# Fitting a nanobody to a DUF1795 protein

How do we cover an oily patch of protein while satisfying the charges around it? That is the problem posed by our target, a DUF1795 domain-containing protein from Planctobacterium marinum. Every structure and binding effect here is computed, not measured.

Target: MADFDLFSVMSLSLPDSWQKDEPELVPDAALNMGANVPEITLFNSENEAGNLAIKCYQFETKGPEQQVQLLKSVYAETEQEEVAPSVYCGLEELKGEEEGEDIAVTRWLIAITKSDKQFTLLTFSHSVSVTDLDSDASNQDITAIENAIKQAKWR

Starting nanobody: QVQLQESGGGLVQPGGSLRLSCAASGDISSVDAMGWYRQAPGHQRELVAVKSDVFAPYYTESVKGRFTISRDNARKMVYLQMNSLKPEDTAVYYCNAGPLTNWPYTDEDYSYWGQGTQVTVSS

Backbone model:
Amino acid sequence: MADFDLFSVMSLSLPDSWQKDEPELVPDAALNMGANVPEITLFNSENEAGNLAIKCYQFETKGPEQQVQLLKSVYAETEQEEVAPSVYCGLEELKGEEEGEDIAVTRWLIAITKSDKQFTLLTFSHSVSVTDLDSDASNQDITAIENAIKQAKWR
Amino acid sequence: QVQLQESGGGLVQPGGSLRLSCAASGDISSVDAMGWYRQAPGHQRELVAVKSDVFAPYYTESVKGRFTISRDNARKMVYLQMNSLKPEDTAVYYCNAGPLTNWPYTDEDYSYWGQGTQVTVSS
Repeated sequence: MADFDLFSVMSLSLPDSWQKDEPELVPDAALNMGANVPEITLFNSENEAGNLAIKCYQFETKGPEQQVQLLKSVYAETEQEEVAPSVYCGLEELKGEEEGEDIAVTRWLIAITKSDKQFTLLTFSHSVSVTDLDSDASNQDITAIENAIKQAKWR
Repeated sequence: QVQLQESGGGLVQPGGSLRLSCAASGDISSVDAMGWYRQAPGHQRELVAVKSDVFAPYYTESVKGRFTISRDNARKMVYLQMNSLKPEDTAVYYCNAGPLTNWPYTDEDYSYWGQGTQVTVSS
């Protein structure tokens, strides 16, 4: 099992075949001007069916009423499950296009509401070619991600 | 660096419809939301609608039920379908894109703006 510390908000454990891509290089001037927030990309070197991109958003909140409003907005079109105390996860399927190829995206929307003063939202996006959707490799990736989310340590 | 190009403005009769389009190009990795603002002569610029990847769309009260925002992530496009147009909708409409730091708004300090497109609803 390989451990990934994500944005100081969670620890994620995946099989050892999962690897992190090298960080995208950003020019020093862009970094100093508050450009691009790093996105984490993981891939399964054994299956090579797709990749997993992870983004984090953090919002200051003034109390539980605002937390409820944000939760309702995130899950307006999706059902959510409480996967840990004050941690919610919803699942959606999306379509995209990359370099002229149709892409299937499985996306987990994870809301962390452990504090009345902060709302944390993570997006996990697993992308494959549409022709590889429902393959054994793609399904193994999705299962590993789902299990990792349910077993994650949350801050 | 993100560039935004609006299209679809014009002159329309009251009760008519227009569809605004905004194409984003460049490094959109920091763009978590896209939306529309408008500014009428003698008024402050106001938010009209915002669409992100993660939250339900936001609309200012005066356009709810008449305007619909949509986004095509594959083509890096955002659209504003404007139905049942009224003379008070007359304004320059600006596309806006940026990170999500203060929902429902993009962070104006770090967001990108188009040049604007005129919408005129003649009475």

We number each chain sequentially, without an antibody scheme. Mutations always belong to the binder, and each candidate is built on the incumbent, the best design so far.

## 1. V54M + A56M + W103Y

In CDR2, Val54 rests on target Leu121 and Ala56 hydrogen-bonds through its backbone to target Ser73; Trp103, in CDR3, meets target Leu70. This candidate ranks far lower. No reliable pose emerges, perhaps because two long methionines crowd CDR2.

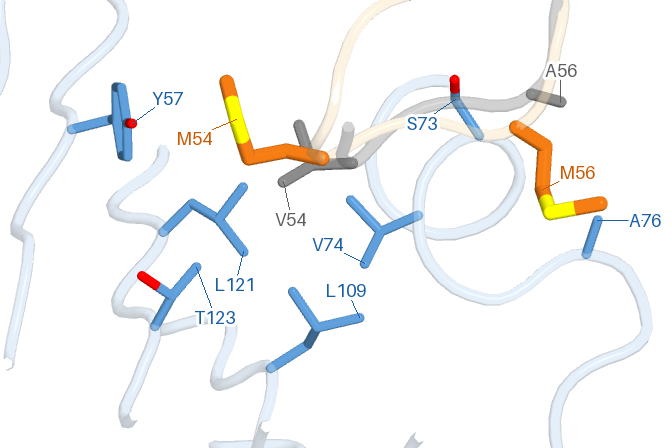
V54M and A56M near target Leu121 and Ser73, with old side chains gray, new ones orange and target residues blue. In every panel, a dashed line is a polar contact in that particular model; the description keeps to bonds found in a majority of the models.

## 2. S29T + S30T + F55Q

Of these CDR1 serines, only Ser29 grazes the target, at Lys55. Phe55, in CDR2, nestles among target Phe59, Leu70, Ser73 and Val74. Predicted affinity is much lower, and the placement is uncertain. Polar glutamine probably suits that mostly hydrophobic patch poorly.

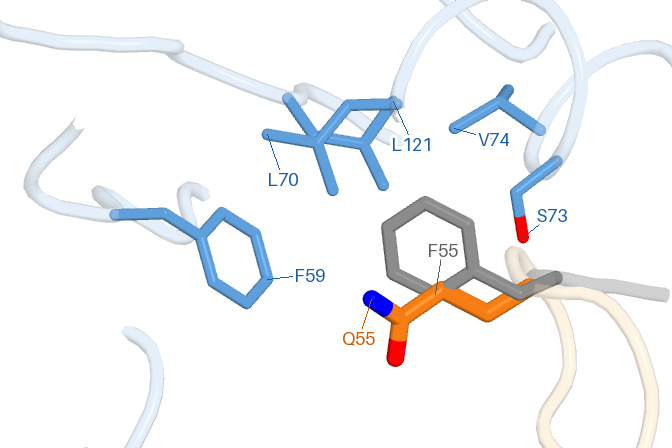
F55Q beside target Phe59, Leu70 and Val74.

## 3. S30K + F55Q + L100Y

Ser30 has no steady partner, Phe55 covers the oily patch, and Leu100, in CDR3, lies against target Tyr57 and Phe59. We get a far poorer predicted binder, with no dependable pose. Suspicion falls again on F55Q, though it is never tested alone.

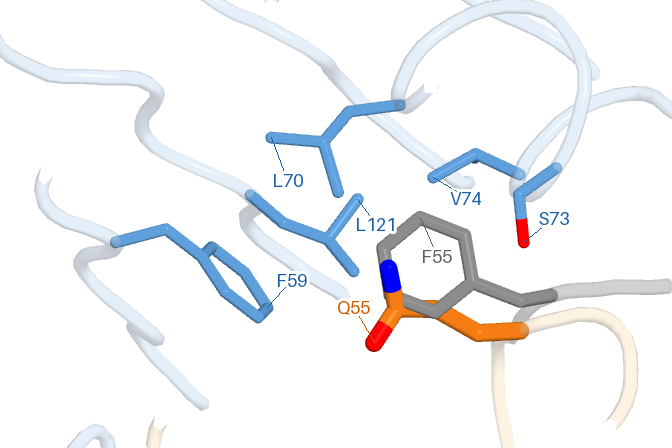
F55Q amid target Phe59, Leu70, Ser73 and Val74.

## 4. S29N + D53E + L100F

Ser29 brushes target Lys55, Asp53 in CDR2 makes a backbone hydrogen bond with target Arg107, and Leu100 touches target Tyr57 and Phe59. The modelled interaction gets weaker. Glu53 adds a salt bridge to Arg107, but the binder shifts: Phe100 keeps only Phe59, and binder Asp32 loses its hydrogen bond to Tyr57. Those losses may outweigh the gain.

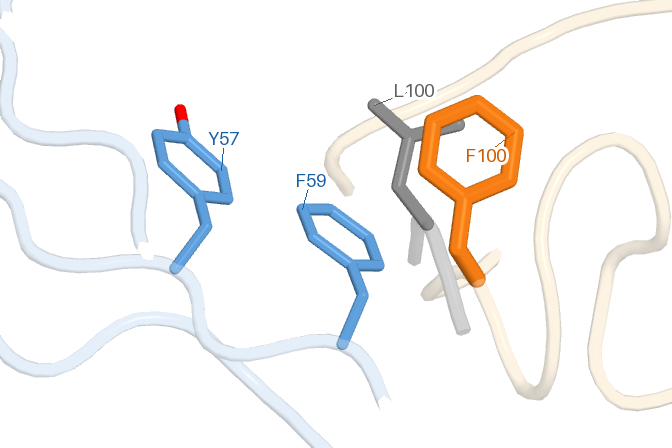
L100F with target Tyr57 and Phe59.

## 5. V54T + T101G + Y110K

Val54 leans on target Leu121, while CDR3's Thr101 and Tyr110 skim target Phe59 and Met33, respectively. By the model, this candidate is much less likely to bind. Its pose is unresolved. Threonine keeps valine's shape, but its hydroxyl may be costly to bury.

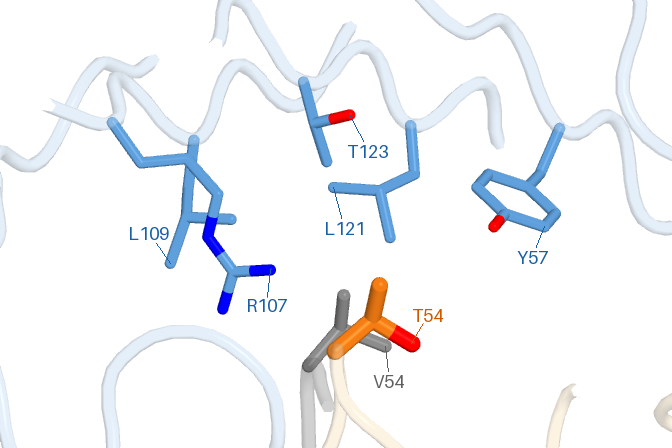
V54T near target Tyr57 and Leu121.

## 6. S29D + V54A + Y110D

Ser29 and Tyr110 lightly touch target Lys55 and Met33, while Val54 sits against target Leu121. The candidate ranks much lower and finds no convincing pose. Alanine may leave a gap, and two added negative charges could also hurt.

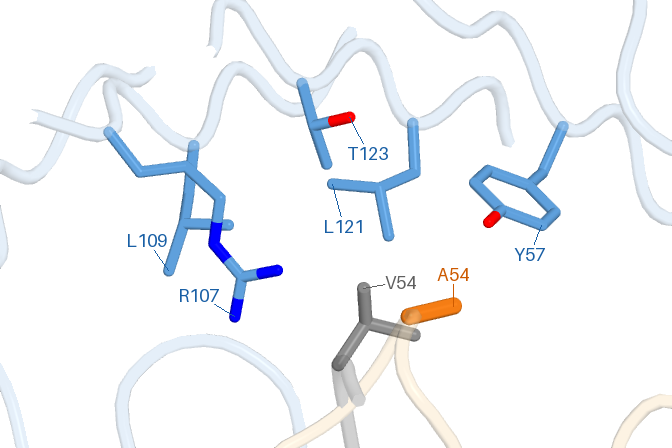
V54A near target Leu109 and Leu121.

## 7. D27N + S29P + V54G

Asp27, in CDR1, has no lasting contact, Ser29 grazes target Lys55, and Val54 meets target Leu121. Predicted affinity is far lower, with no trustworthy pose. Glycine removes the packing side chain entirely, although proline might also distort CDR1.

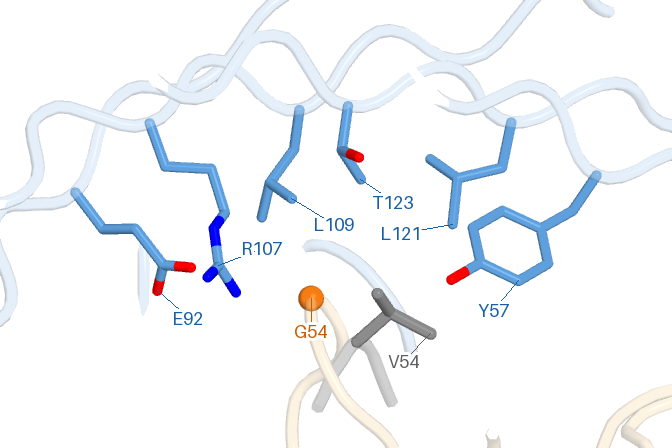
V54G near target Leu121 and Thr123.

## 8. V31L + A56G + T101Y

Val31, in CDR1, lacks a steady partner, Ala56 both bonds to and rests on target Ser73, and Thr101 skims target Phe59. This is a poorer predicted binder. Gly56 keeps the hydrogen bonds but loses the packing. In a shifted pose, Tyr101 makes a backbone hydrogen bond with target Asn36 and binder Asp53 forms a salt bridge with target Arg107, yet binder Asp32 loses its bond to target Tyr57. Alanine's methyl may matter.

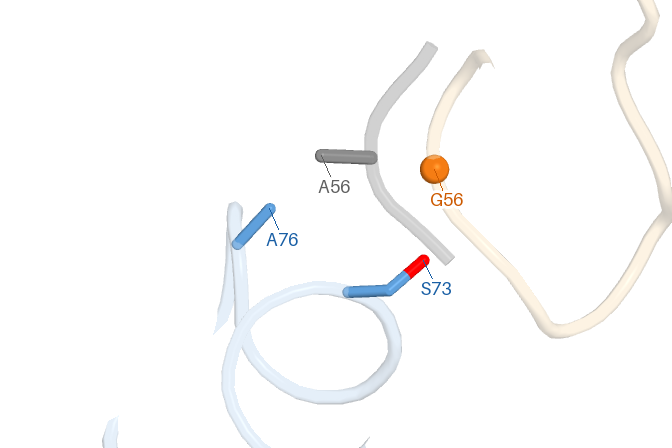
A56G beside target Ser73 and Ala76.

## 9. D27Y + V54I + A56I

Asp27 holds nothing steadily, while Val54 and Ala56 fit against target Leu121 and Ser73. The modelled interaction gets much weaker, and no clear pose appears. Isoleucine preserves hydrophobicity, so the trouble may be bulk.

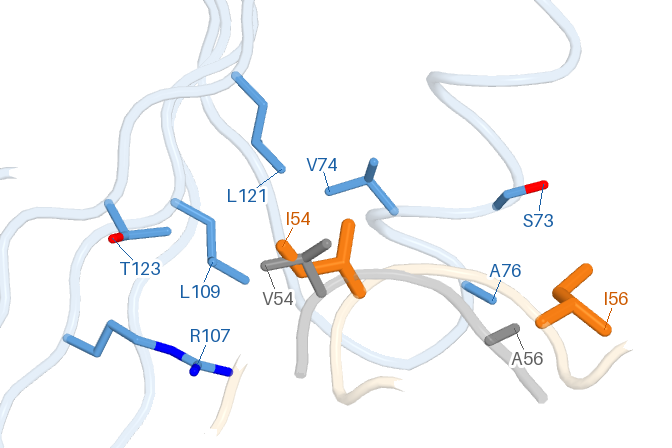
V54I and A56I near target Leu121 and Ser73.

## 10. T101N + N102K + W103Y

Along CDR3, Thr101 grazes target Phe59, Asn102 has no steady partner, and Trp103 rests on target Leu70. The candidate ranks higher and becomes the incumbent, carrying all three mutations forward. Asn101 now meets target Ala35, Lys102 brushes Phe59, and Tyr103 touches both Phe59 and Leu70. Broader coverage plausibly helps. W103Y also appeared in candidate 1, which points to the methionines as the problem there.

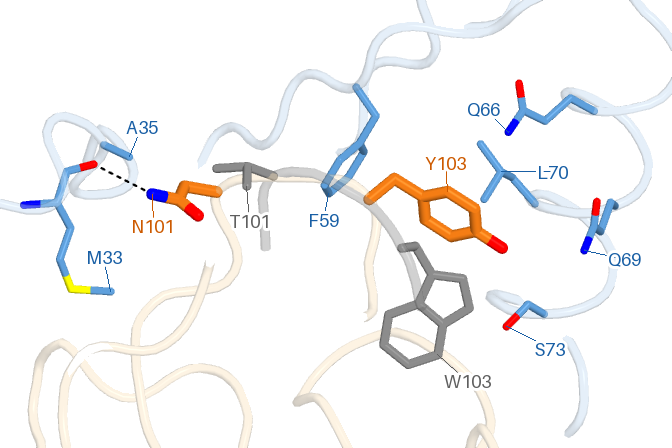
W103Y and T101N with target Ala35, Phe59 and Leu70.

## 11. D53V + L100Y + Y112W

Asp53 has its backbone hydrogen bond with target Arg107, Leu100 contacts target Tyr57 and Phe59, and CDR3's Tyr112 skims target Ala29 and Ala30. This candidate is far less likely to bind, by the model, and cannot be placed reliably. Tyrosine may fit leucine's space badly, though the other mutations could contribute.

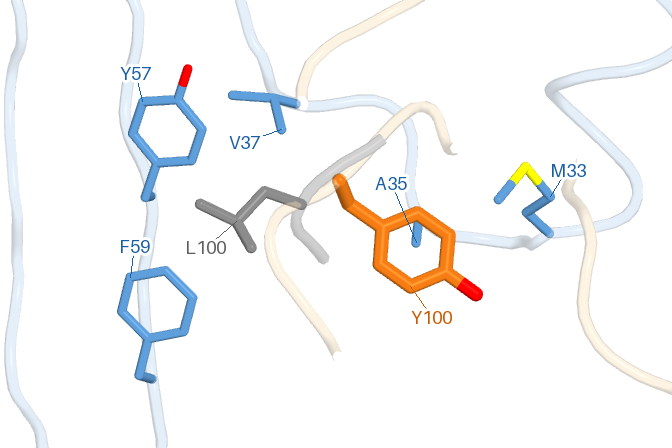
L100Y laid onto the earlier design's pose, near target Tyr57 and Phe59.

## 12. D32I + L100I + Y103V

Asp32, in CDR1, forms a salt bridge with target Lys55 and touches target Tyr57. Leu100 lies on target Tyr57 and Phe59, and Tyr103 on target Phe59 and Leu70. The result is a much poorer predicted binder without a credible pose. Removing a charge pair and an aromatic ring together may cost too much.

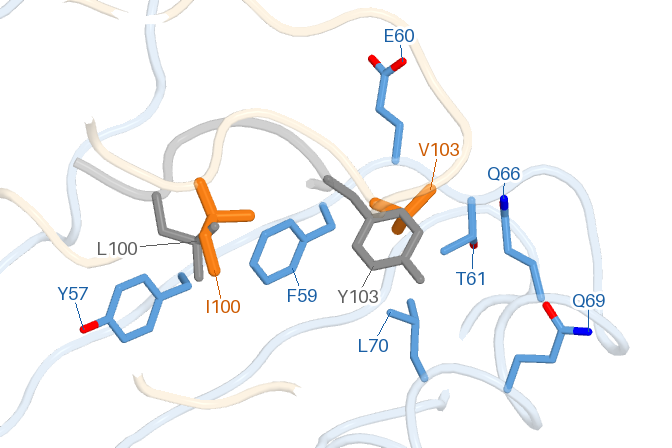
Y103V and L100I near target Tyr57, Phe59 and Leu70.

## 13. P104G + T106P + D109E

None of these CDR3 residues, Pro104, Thr106 or Asp109, touches the target steadily. Predicted affinity is higher, and all three mutations pass into the new incumbent.

Only Gly104 even grazes the target, at Phe59, but the pose moves. Binder Lys102 gains a backbone-to-backbone hydrogen bond with target Glu60, and Asn101 a backbone hydrogen bond with target Asn36. Binder Asp32 trades its salt bridge for packing on target Pro38, while Leu100 leaves target Tyr57 and Tyr103 leaves target Leu70. Relocating a rigid proline probably lets the loop settle differently.

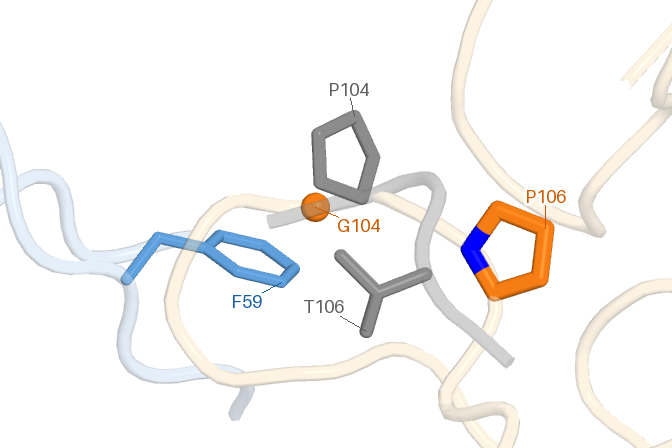
P104G and T106P, with target Phe59.

## 14. D53N + K102V + G104W

Asp53 bonds to target Arg107, Lys102 holds target Glu60 by salt bridge, packing and backbone hydrogen bond, and Gly104 brushes target Phe59. The candidate ranks far lower. Asn53 keeps its bond and Trp104 reaches target Leu70, but the binder shifts and Val102 has no steady contact. Losing Glu60 is a likely cause.

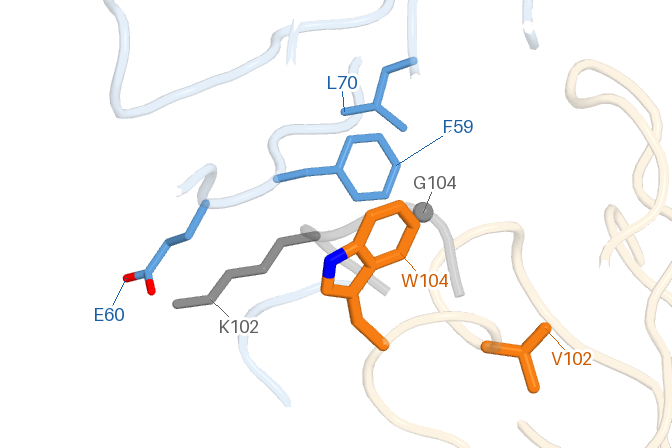
K102V and G104W near target Glu60 and Leu70, with the old binder laid onto the new pose.

## 15. D53E + L100W + G104I

Asp53 bonds to target Arg107, Leu100 rests on target Phe59, and Gly104 skims that same ring. The modelled interaction gets far weaker, leaving the pose undetermined. Two larger side chains may crowd CDR3, and isoleucine would restrict a backbone that glycine leaves flexible.

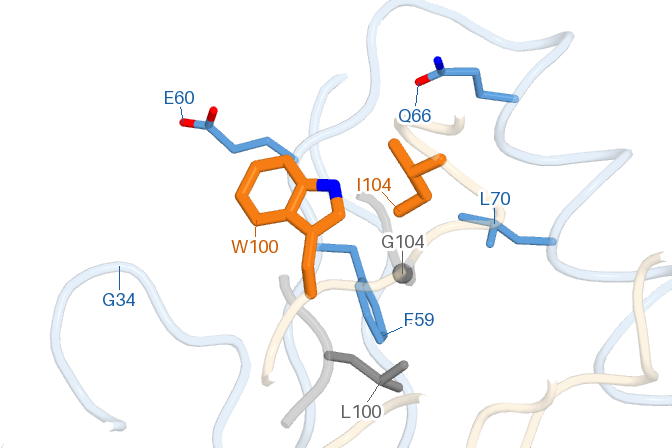
L100W and G104I near target Phe59 and Leu70.

## 16. Y103F + P106S + E109D

Tyr103 now lies against target Glu60, while Pro106 and Glu109 have no steady partners. Predicted affinity is much lower. Phe103 merely grazes target Gln66, and binder Asn101 loses its bond to target Asn36. Older contacts return, including binder Asp32's salt bridge to target Lys55. The missing hydroxyl or proline may undo the loop's newer arrangement; we cannot separate the three mutations.

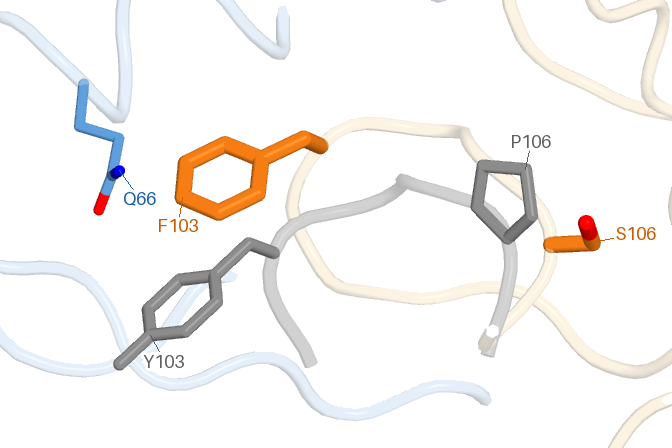
Y103F and P106S with target Gln66, the old binder laid onto the new pose.

## What this target asks of a binder

Candidate 13 is the overall best, a far better predicted binder than the start, with a confidently modelled interface. It carries T101N + N102K + W103Y + P104G + T106P + D109E.

Final nanobody: QVQLQESGGGLVQPGGSLRLSCAASGDISSVDAMGWYRQAPGHQRELVAVKSDVFAPYYTESVKGRFTISRDNARKMVYLQMNSLKPEDTAVYYCNAGPLNKYGYPDEEYSYWGQGTQVTVSS

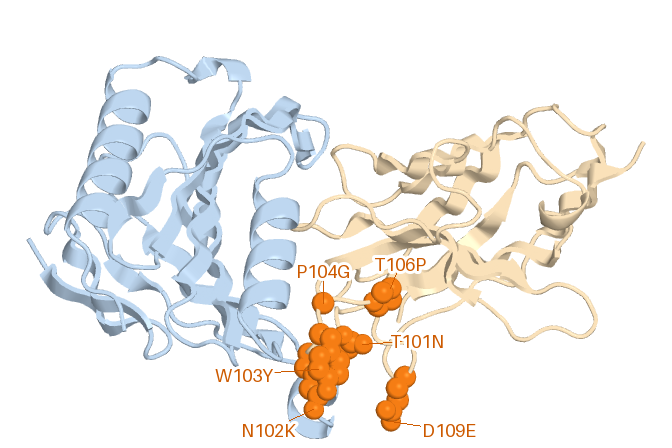
The final complex, target pale blue and binder pale orange, with side chains that differ from the start as orange spheres.

Because mutations came in groups, our lessons are inferences. In CDR2, the predictions favor compact, hydrophobic Val54 against target Tyr57 and Leu121, aromatic Phe55 in the oily patch, and small Ala56 at target Ser73, with Asp53 bonded to target Arg107.

In CDR3, they favor Leu100 on target Phe59, Asn101 at target Asn36, and positive Lys102 with Tyr103 at target Glu60. Gly104 and Pro106 probably shape this loop. Further support comes from binder Tyr110 along target Met33 to Ala35, Asp32 on target Pro38, and framework Asn73 on target Lys95 and Gly96.

The predictions argue against resizing binder positions 54 and 56, making 54 or 55 polar, putting aromatic rings at 100, or adding bulk at 104. Nor do they reliably reward an extra salt bridge when it comes at the expense of the surrounding fit.